# A Seminar Walk Across a RelE/ParE-Family Toxin

Our target is a bacterial type II toxin-antitoxin system RelE/ParE family toxin.

Target sequence: MSYTLKFAPQTKKDLKKLPVYIQKFILNSLKEFANNFSNEYEAELIKTGKIKKLKGEWEGFYRLRLRTYRVIYQKNANELVILIIRISHRKNIYL

Starting binder: MSEKQREDREFLESLSFPELIDMAIILVAMMKGRLDVSEEEAKREVPEEEARETLKELGFSEGDIEFMLEVVEAVRESSSKEEVLRRLQ

In silico complex, binder last:
């Protein structure tokens, strides 16, 4: 089973601040991420540092690294949904 | 100049040289229909005709395609951020 991508309202604004070709890069990368997603895949990416499990006020959220861009997501295994919360360049994220 | 073009130029000007190289890697990967390429591969010449065809299939306008090609070339031929920006005006 593959996960469905969904986007929180703020992510539309986040993407529009970036050049169109960067928007396309991020969206394509997220599609591949969701297509490959499993708990084992996520755990592997945590081990390699591509995903960071967030703490404190962000408990239950994860940060995915896409080159110099960062994507905060949450997952719902019951609905098979990856919810994208925020997208930014690493220099503009304070997490 | 449109508002989007101004915003895109401001975004590029905010990047360090390593971050401009990273953008070039992203662009070359797209020109080859991939999600990723190595930095060494991104520094090599890209077959322009194939790149244009791939970018058209991805839905980019001719103006975007020309700019993307210019950025890749500028980064490949430069050793500093200032040189990249000078080549892009």
């Amino acid at each position: 089973m593959s996960y469905t991508l969904k986007f929180a309202p703020q992510t539309k604004k986040d993407l529009k601040k970036l050049p169109v070709y960067i928007q396309k890069f991020i969206l394509n990368s997220l599609k591949e991420f969701a297509n490959n997603f499993s708990n084992e895949y996520e755990a592997e990416l945590i081990k390699t540092g591509k995903i960071k499990k967030l703490k404190g006020e962000w408990e239950g959220f994860y940060r995915l690294r896409l080159r110099t861009y960062r994507v905060i997501y949450q997952k719902n295994a019951n609905e098979l949904v990856i919810l994208i919360i925020r997208i930014s360049h690493r220099k503009n994220i304070y997490l | 100049m449109s508002e989007k073009q101004r915003e895109d130029r401001e975004f590029l000007e905010s990047l360090s040289f390593p971050e401009l190289i990273d953008m070039a890697i992203i662009l070359v990967a797209m020109m080859k229909g991939r999600l990723d390429v190595s930095e060494e591969e991104a520094k090599r010449e890209v077959p322009e005709e194939e790149a244009r065809e791939t970018l058209k299939e991805l839905g980019f306008s001719e103006g975007d395609i020309e700019f993307m090609l210019e950025v890749v070339e500028a980064v490949r031929e430069s050793s500093s951020k200032e040189e990249v920006l000078r080549r892009l005006q």

Nothing here was measured in a lab: a structure prediction model supplied the complexes, and its interface score decided how each change was called.

## Helix 1, helix 2 and the loop at position 35

The short version for Q5E/L35V: likely better binding, so both replacements were carried forward. Residue 5, in the binder's helix 1, touched nothing steadily before or after. In the loop after helix 2, Leu35 had packed against the target's Asn28 and Glu32; Val35 sat against Asn28 and Ser29. Perhaps the smaller side chain fit better there, with neighboring Asp36 now packing against the target's Arg67.

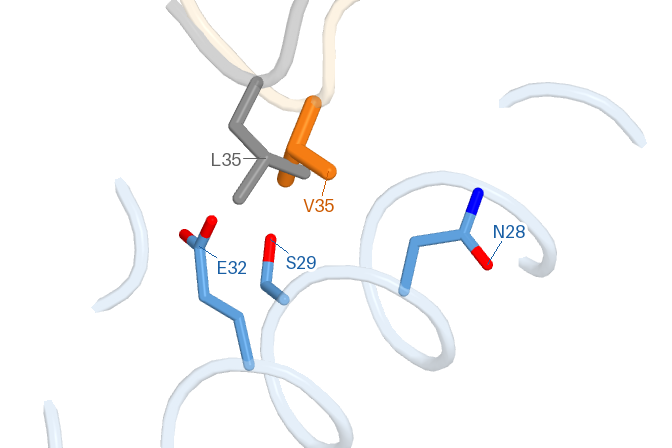
Close-up of L35V with the target's Asn28, Ser29 and Glu32; the old side chain is gray, the new one orange and the target blue. The close-ups each come from a single predicted structure, whose polar contacts are dashed; some don't hold up in repeat predictions, and the text doesn't count them.

Relative to the running best, K4M/D8W/D22E/V37Y seemed, in the prediction, to strongly disfavor complex formation, and the running best stayed put. In helix 1, Lys4 had only grazed the target while Asp8 lay on its Pro19. In helix 2, Asp22 held a salt bridge to the target's Arg67 and a hydrogen bond to its Thr68. Val37, in the loop, used its backbone to bond Arg67. The model found no reliable placement for the variant, so no new contacts can be read. D22E kept the negative charge, which makes the bulky Trp8 and Tyr37 likelier suspects, though nothing separates the four.

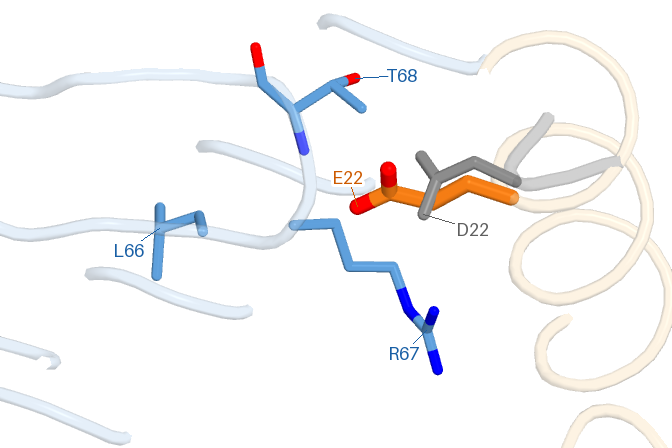
Close-up of D22E, laid onto the earlier design's pose, with the target's Leu66, Arg67 and Thr68.

Mutant D8N/L12I/E19R/M30L; predicted classification: affinity-reducing, by a plain margin, and it was set aside. In helix 1, residue 8 moved from the target's Pro19 to its Tyr21, and Ile12 met Tyr21 more firmly than Leu12 had. In helix 2, Leu30 kept Tyr21 and Lys24 but lost the target's Phe25. Arg19 still touched the target's His89, but Glu19's salt bridge to Arg90 was gone. Putting a positive charge near a positive patch probably did not help.

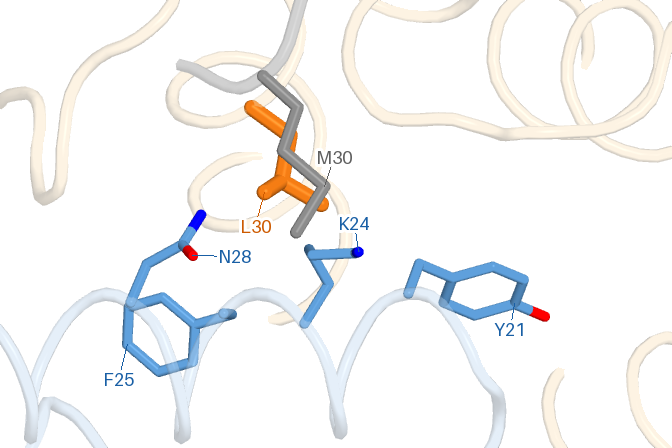
Close-up of M30L with the target's Tyr21, Lys24, Phe25 and Asn28.

## The turn at positions 58 to 60

In the L58F/F60Y variant, the predicted interaction with the target was greatly weakened, and neither replacement was kept. Leu58, at the end of helix 4, had bonded the target's Lys24 through its backbone. Phe60, in the following loop, had packed on Val20, Tyr21 and Lys24. Afterward the model could not dock the binder with any confidence. One inference is that a larger ring at 58 and an added hydroxyl at 60 suited this snug, largely greasy contact poorly.

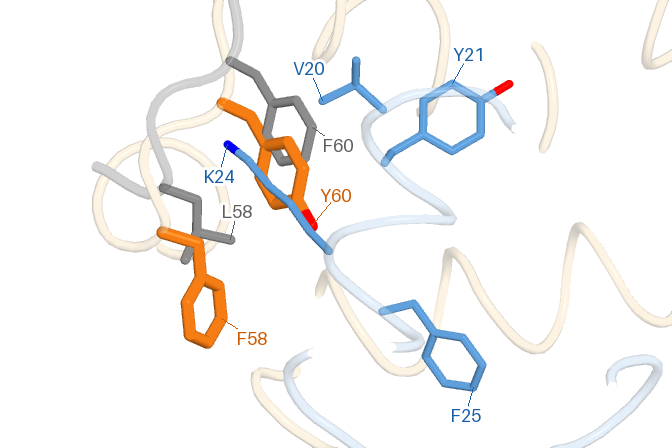
Close-up of L58F and F60Y with the target's Val20, Tyr21, Lys24 and Phe25.

Carrying D22A/F60L, the binder was predicted to bind far worse than the running best, which therefore stood. Ala22 has no charge to offer the target's Arg67, and Leu60 has no aromatic ring for the surface around Tyr21. Either loss could plausibly have hurt, but they came together, and the predicted pose was again unreliable.

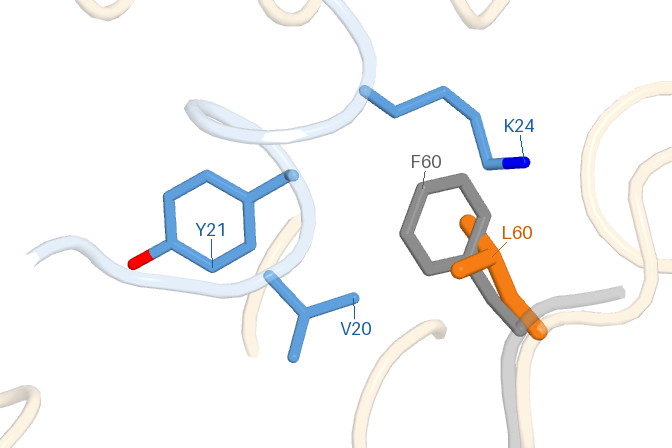
Close-up of F60L, laid onto the earlier design's pose, with the target's Val20, Tyr21 and Lys24.

The complex between the target and the L12F/D36I/L58Y/F60Y variant was predicted to bind much less tightly than the running best, so it went no further. Here the new contacts could be read, in a shifted pose. Phe12 gained packing on the target's Tyr21, and Tyr60 kept Tyr21 and Lys24 but lost Val20. Tyr58 held nothing steady. In the loop, Ile36 merely brushed Lys50 and Arg67, where Asp36 had made a salt bridge to Arg67. Asp22 lost its own bridge to Arg67 as well. Losing that charge pairing is a reasonable, though unproven, explanation.

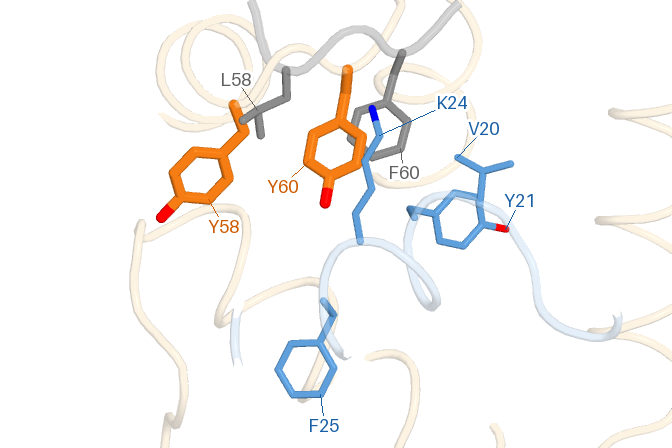
Close-up of L58Y and F60Y with the target's Val20, Tyr21, Lys24 and Phe25.

## Helices 1 and 2 against Pro19, Tyr21 and Arg67

The short version for F11L/D22E/S38T/L58I: likely better binding, and all four became part of the running best. In helix 1, Phe11 had packed on the target's Leu18 and Pro19; Leu11 took Pro19 and Tyr21. Glu22 kept the salt bridge to Arg67 and still packed on Thr68, though without the hydrogen bond. Thr38, in the loop, touched nothing steadily, as Ser38 had not. Ile58 exchanged a backbone bond to Lys24 for packing on Asn28. The pose shifted, and contacts by Asp8, Glu19 and Met30 were lost elsewhere, so the contact list does not really explain the gain.

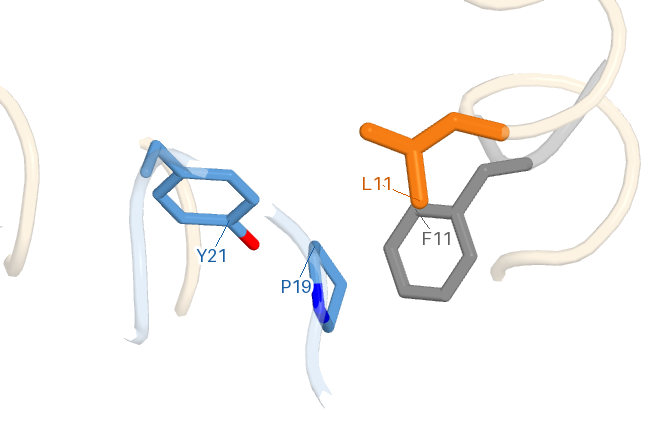
Close-up of F11L, the old binder laid onto the new pose, with the target's Pro19 and Tyr21.

Relative to the running best, M23A/L27M/V35E/G59L seemed, by prediction, to disfavor complex formation severely, and the running best was unchanged. In helix 2, Met23 had packed on the target's Tyr21, with Leu27 just reaching it. Val35 had rested on Ser29, and Gly59 had skimmed Lys24. No trustworthy pose came back. Ala23 offers much less surface to Tyr21, which may have contributed, but the replacements cannot be untangled.

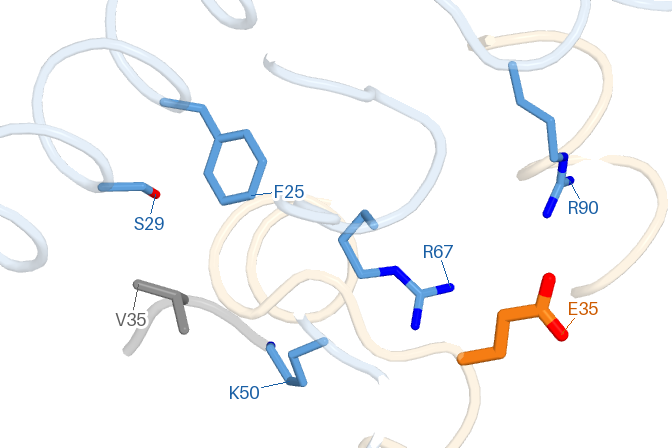
Close-up of V35E, laid onto the earlier design's pose, with the target's Phe25, Ser29, Lys50, Arg67 and Arg90.

Mutant L11R/E19V/M23Y/F60Q; predicted classification: strongly affinity-reducing, so it was dropped. Leu11, Met23 and Phe60 had all packed on the target's Tyr21, and Glu19 had bridged its Lys91. With the pose no longer dependable, the new contacts are unknown. Still, charged Arg11 and polar Gln60 replaced greasy side chains at an aromatic surface, a likely mismatch.

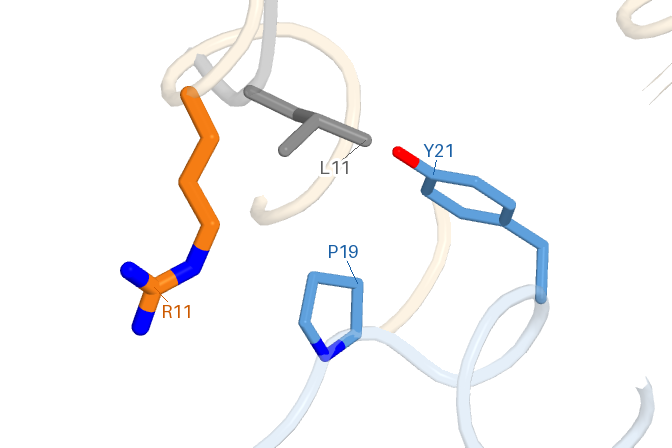
Close-up of L11R, laid onto the earlier design's pose, with the target's Pro19 and Tyr21.

In the E19Y/I25D/I58W/G59Y variant, the predicted interaction was weakened by a large margin, and the earlier side chains stayed. Glu19 had bridged the target's Lys91, Ile25 in helix 2 had packed on Arg67, Ile58 on Asn28, and Gly59 had lightly met Lys24. The model lost its confident placement. Asp25 would face a positive Arg67, so charge alone does not account for the failure; crowding by three large aromatic side chains is one possibility.

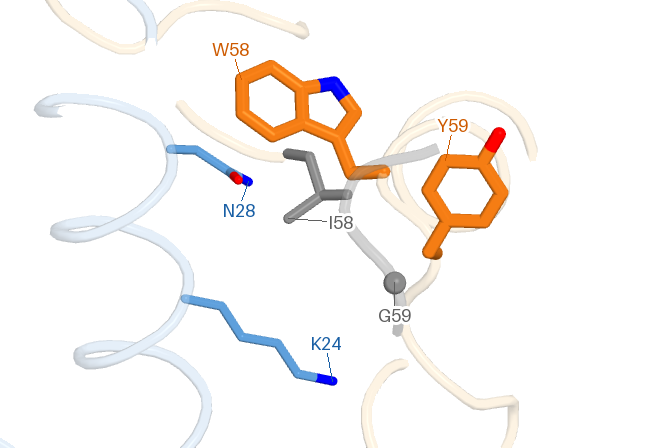
Close-up of I58W and G59Y with the target's Lys24 and Asn28.

## The loop at positions 35 and 36

Carrying V35I/F60V, the binder was predicted to bind far worse than the running best, and both replacements were left behind. Ile35 kept the target's Ser29 and added Leu66. Val60, however, lost Tyr21 and only skimmed Lys24, where Phe60 had packed on both. The smaller, ringless side chain at 60 probably gave up useful surface, though the pair was never split.

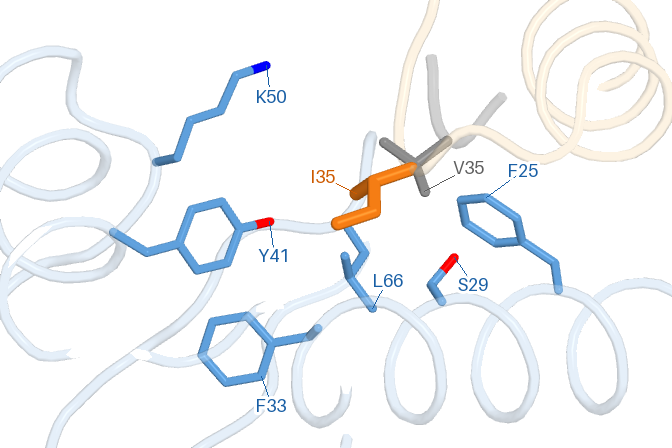
Close-up of V35I with the target's Phe25, Ser29, Phe33, Tyr41, Lys50 and Leu66.

The complex between the target and the E22V/V35T/D36S/F60Y variant was predicted to bind much less tightly than the running best, which held its place. Glu22 and Asp36 had both made salt bridges to the target's Arg67, and their replacements are uncharged. Val35 had packed on Ser29, and Phe60 on Tyr21 and Lys24. No reliable pose emerged; removing both acids facing Arg67 is a natural suspect.

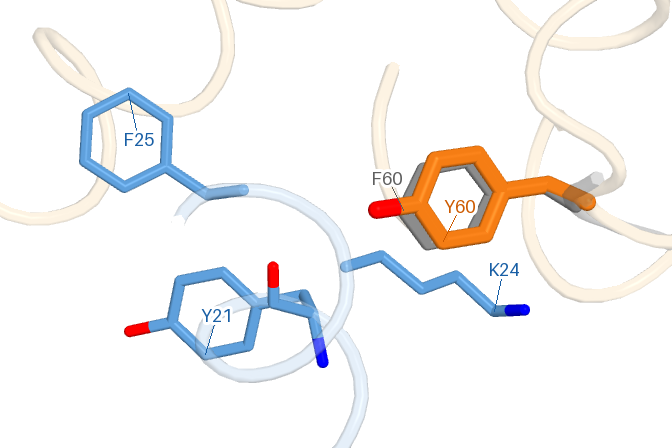
Close-up of F60Y, laid onto the earlier design's pose, with the target's Tyr21, Lys24 and Phe25.

The short version for E19M/L27Y/M30R/D36N: likely much worse binding, and nothing was carried on. Glu19 had bridged the target's Lys91 and Asp36 its Arg67; Met19 and Asn36 can do neither. Leu27 had barely reached Tyr21, while Met30 had packed on Phe25. The model gave no dependable arrangement, and the lost negative charge may be part of the reason.

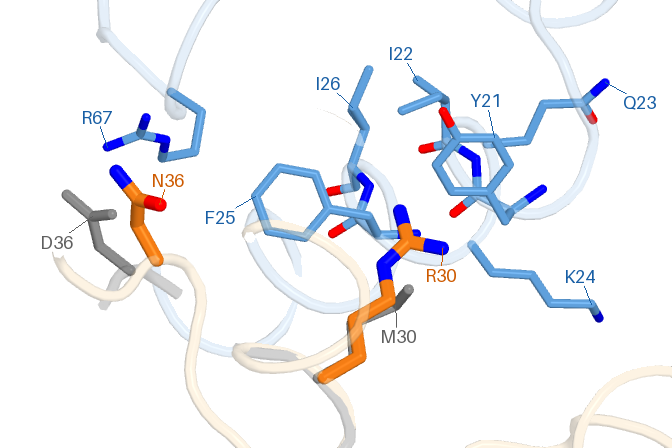
Close-up of M30R and D36N, laid onto the earlier design's pose, with the target's Tyr21 through Ile26 and Arg67.

## Helix 2 and the target's C-terminal end

Relative to the running best, E19G/M23L/I25V/K32L seemed, in the prediction, to favor complex formation with the target, and all four replacements, each in helix 2, were adopted. Gly19 gave up the salt bridge to Lys91 and only brushed Ile93. Leu23 moved from Tyr21 to a light touch on Ile22, Val25 kept its packing on Arg67, and residue 32 touched nothing steadily either way. Elsewhere, Ser14 gained a backbone-to-backbone hydrogen bond with the target's Leu95, Leu15 packed on Tyr94, and Ser16 bonded the backbone of Asn92. Tiny Gly19 may have made room for these, but that is a guess.

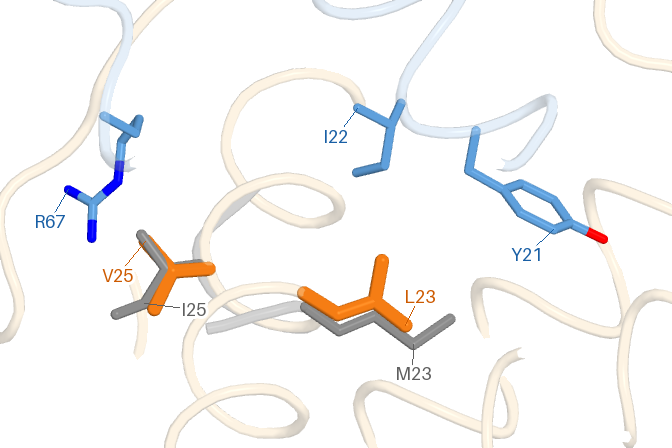
Close-up of M23L and I25V with the target's Tyr21, Ile22 and Arg67.

Mutant E22Q/I26E/L27M/M30R; predicted classification: strongly affinity-reducing, so the running best remained. Glu22 had bridged the target's Arg67 and bonded Thr68. Ile26 had packed on Ile22, Phe25, Arg67 and Tyr69, Met30 on Phe25, and Leu27 had skimmed Tyr21. The placement became unreliable. Setting charged side chains at 26 and 30 against a largely greasy surface was probably costly.

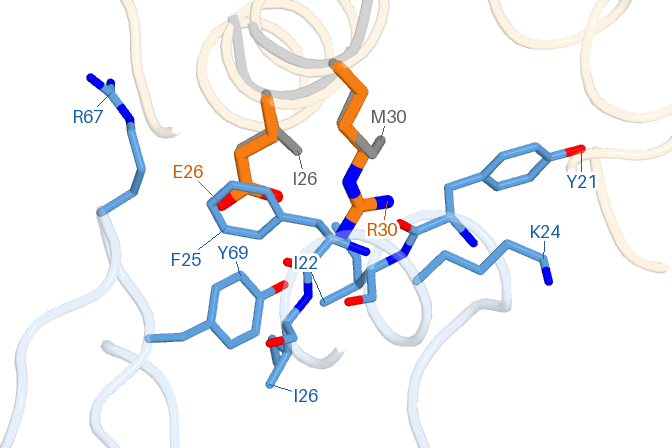
Close-up of I26E and M30R, laid onto the earlier design's pose, with the target's Tyr21, Ile22, Lys24, Phe25, Ile26, Arg67 and Tyr69.

In the E13L/V35D/G59K/K81L variant, the predicted interaction was greatly weakened, and none of it was kept. Glu13 in helix 1 and Lys81 in helix 6 had only brushed the target's Leu95, and Gly59 its Lys24. Val35 had packed on Ser29 and Glu32. No reliable pose was found. Asp35 would sit near Glu32, like charge near like, and Lys59 near Lys24 repeats the problem; both are inferences.

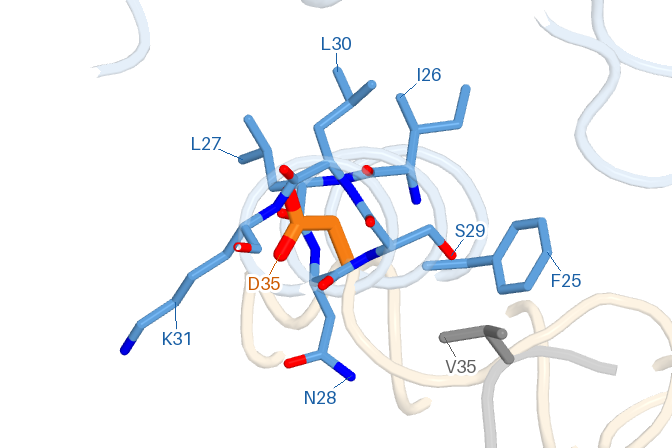
Close-up of V35D, laid onto the earlier design's pose, with the target's Phe25 through Lys31.

## What this target wants from a binder

The overall best was therefore the design carrying Q5E/L35V, F11L/D22E/S38T/L58I and E19G/M23L/I25V/K32L, predicted to bind far better than the start.

Final binder: MSEKEREDRELLESLSFPGLIELAVILVAMMLGRVDVTEEEAKREVPEEEARETLKEIGFSEGDIEFMLEVVEAVRESSSKEEVLRRLQ

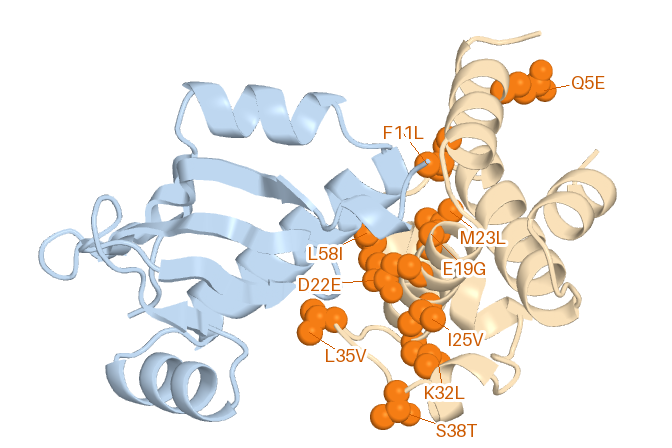
The whole final complex, target pale blue and binder pale orange, with the side chains that differ from the start as orange spheres.

The predictions favor a greasy face over the target's Tyr21, Ile22 and Phe25. Binder position 11 did well as leucine, 26 stayed isoleucine and 30 stayed methionine; designs placing charge at any of them fared badly. Phe60 deserves particular care: tyrosine, leucine, valine and glutamine all appeared only in losing designs, though always with other changes.

Facing the target's Arg67, the predictions favor acids at 22 and 36. Position 22 tolerated aspartate or glutamate, whereas designs with neutral replacements at either position lost heavily. In the final model, Asp36 also bridges Lys50.

Near Ser29 and Glu32, a modest greasy side chain, valine, is favored at 35; acids there accompanied large losses. Keep 58 greasy but not aromatic, and leave Gly59 small. Position 19 needs no charge: glycine was accepted while Ser14, Leu15 and Ser16 engaged the target's last residues. Since nearly every replacement traveled in company, treat these as leanings to test one at a time.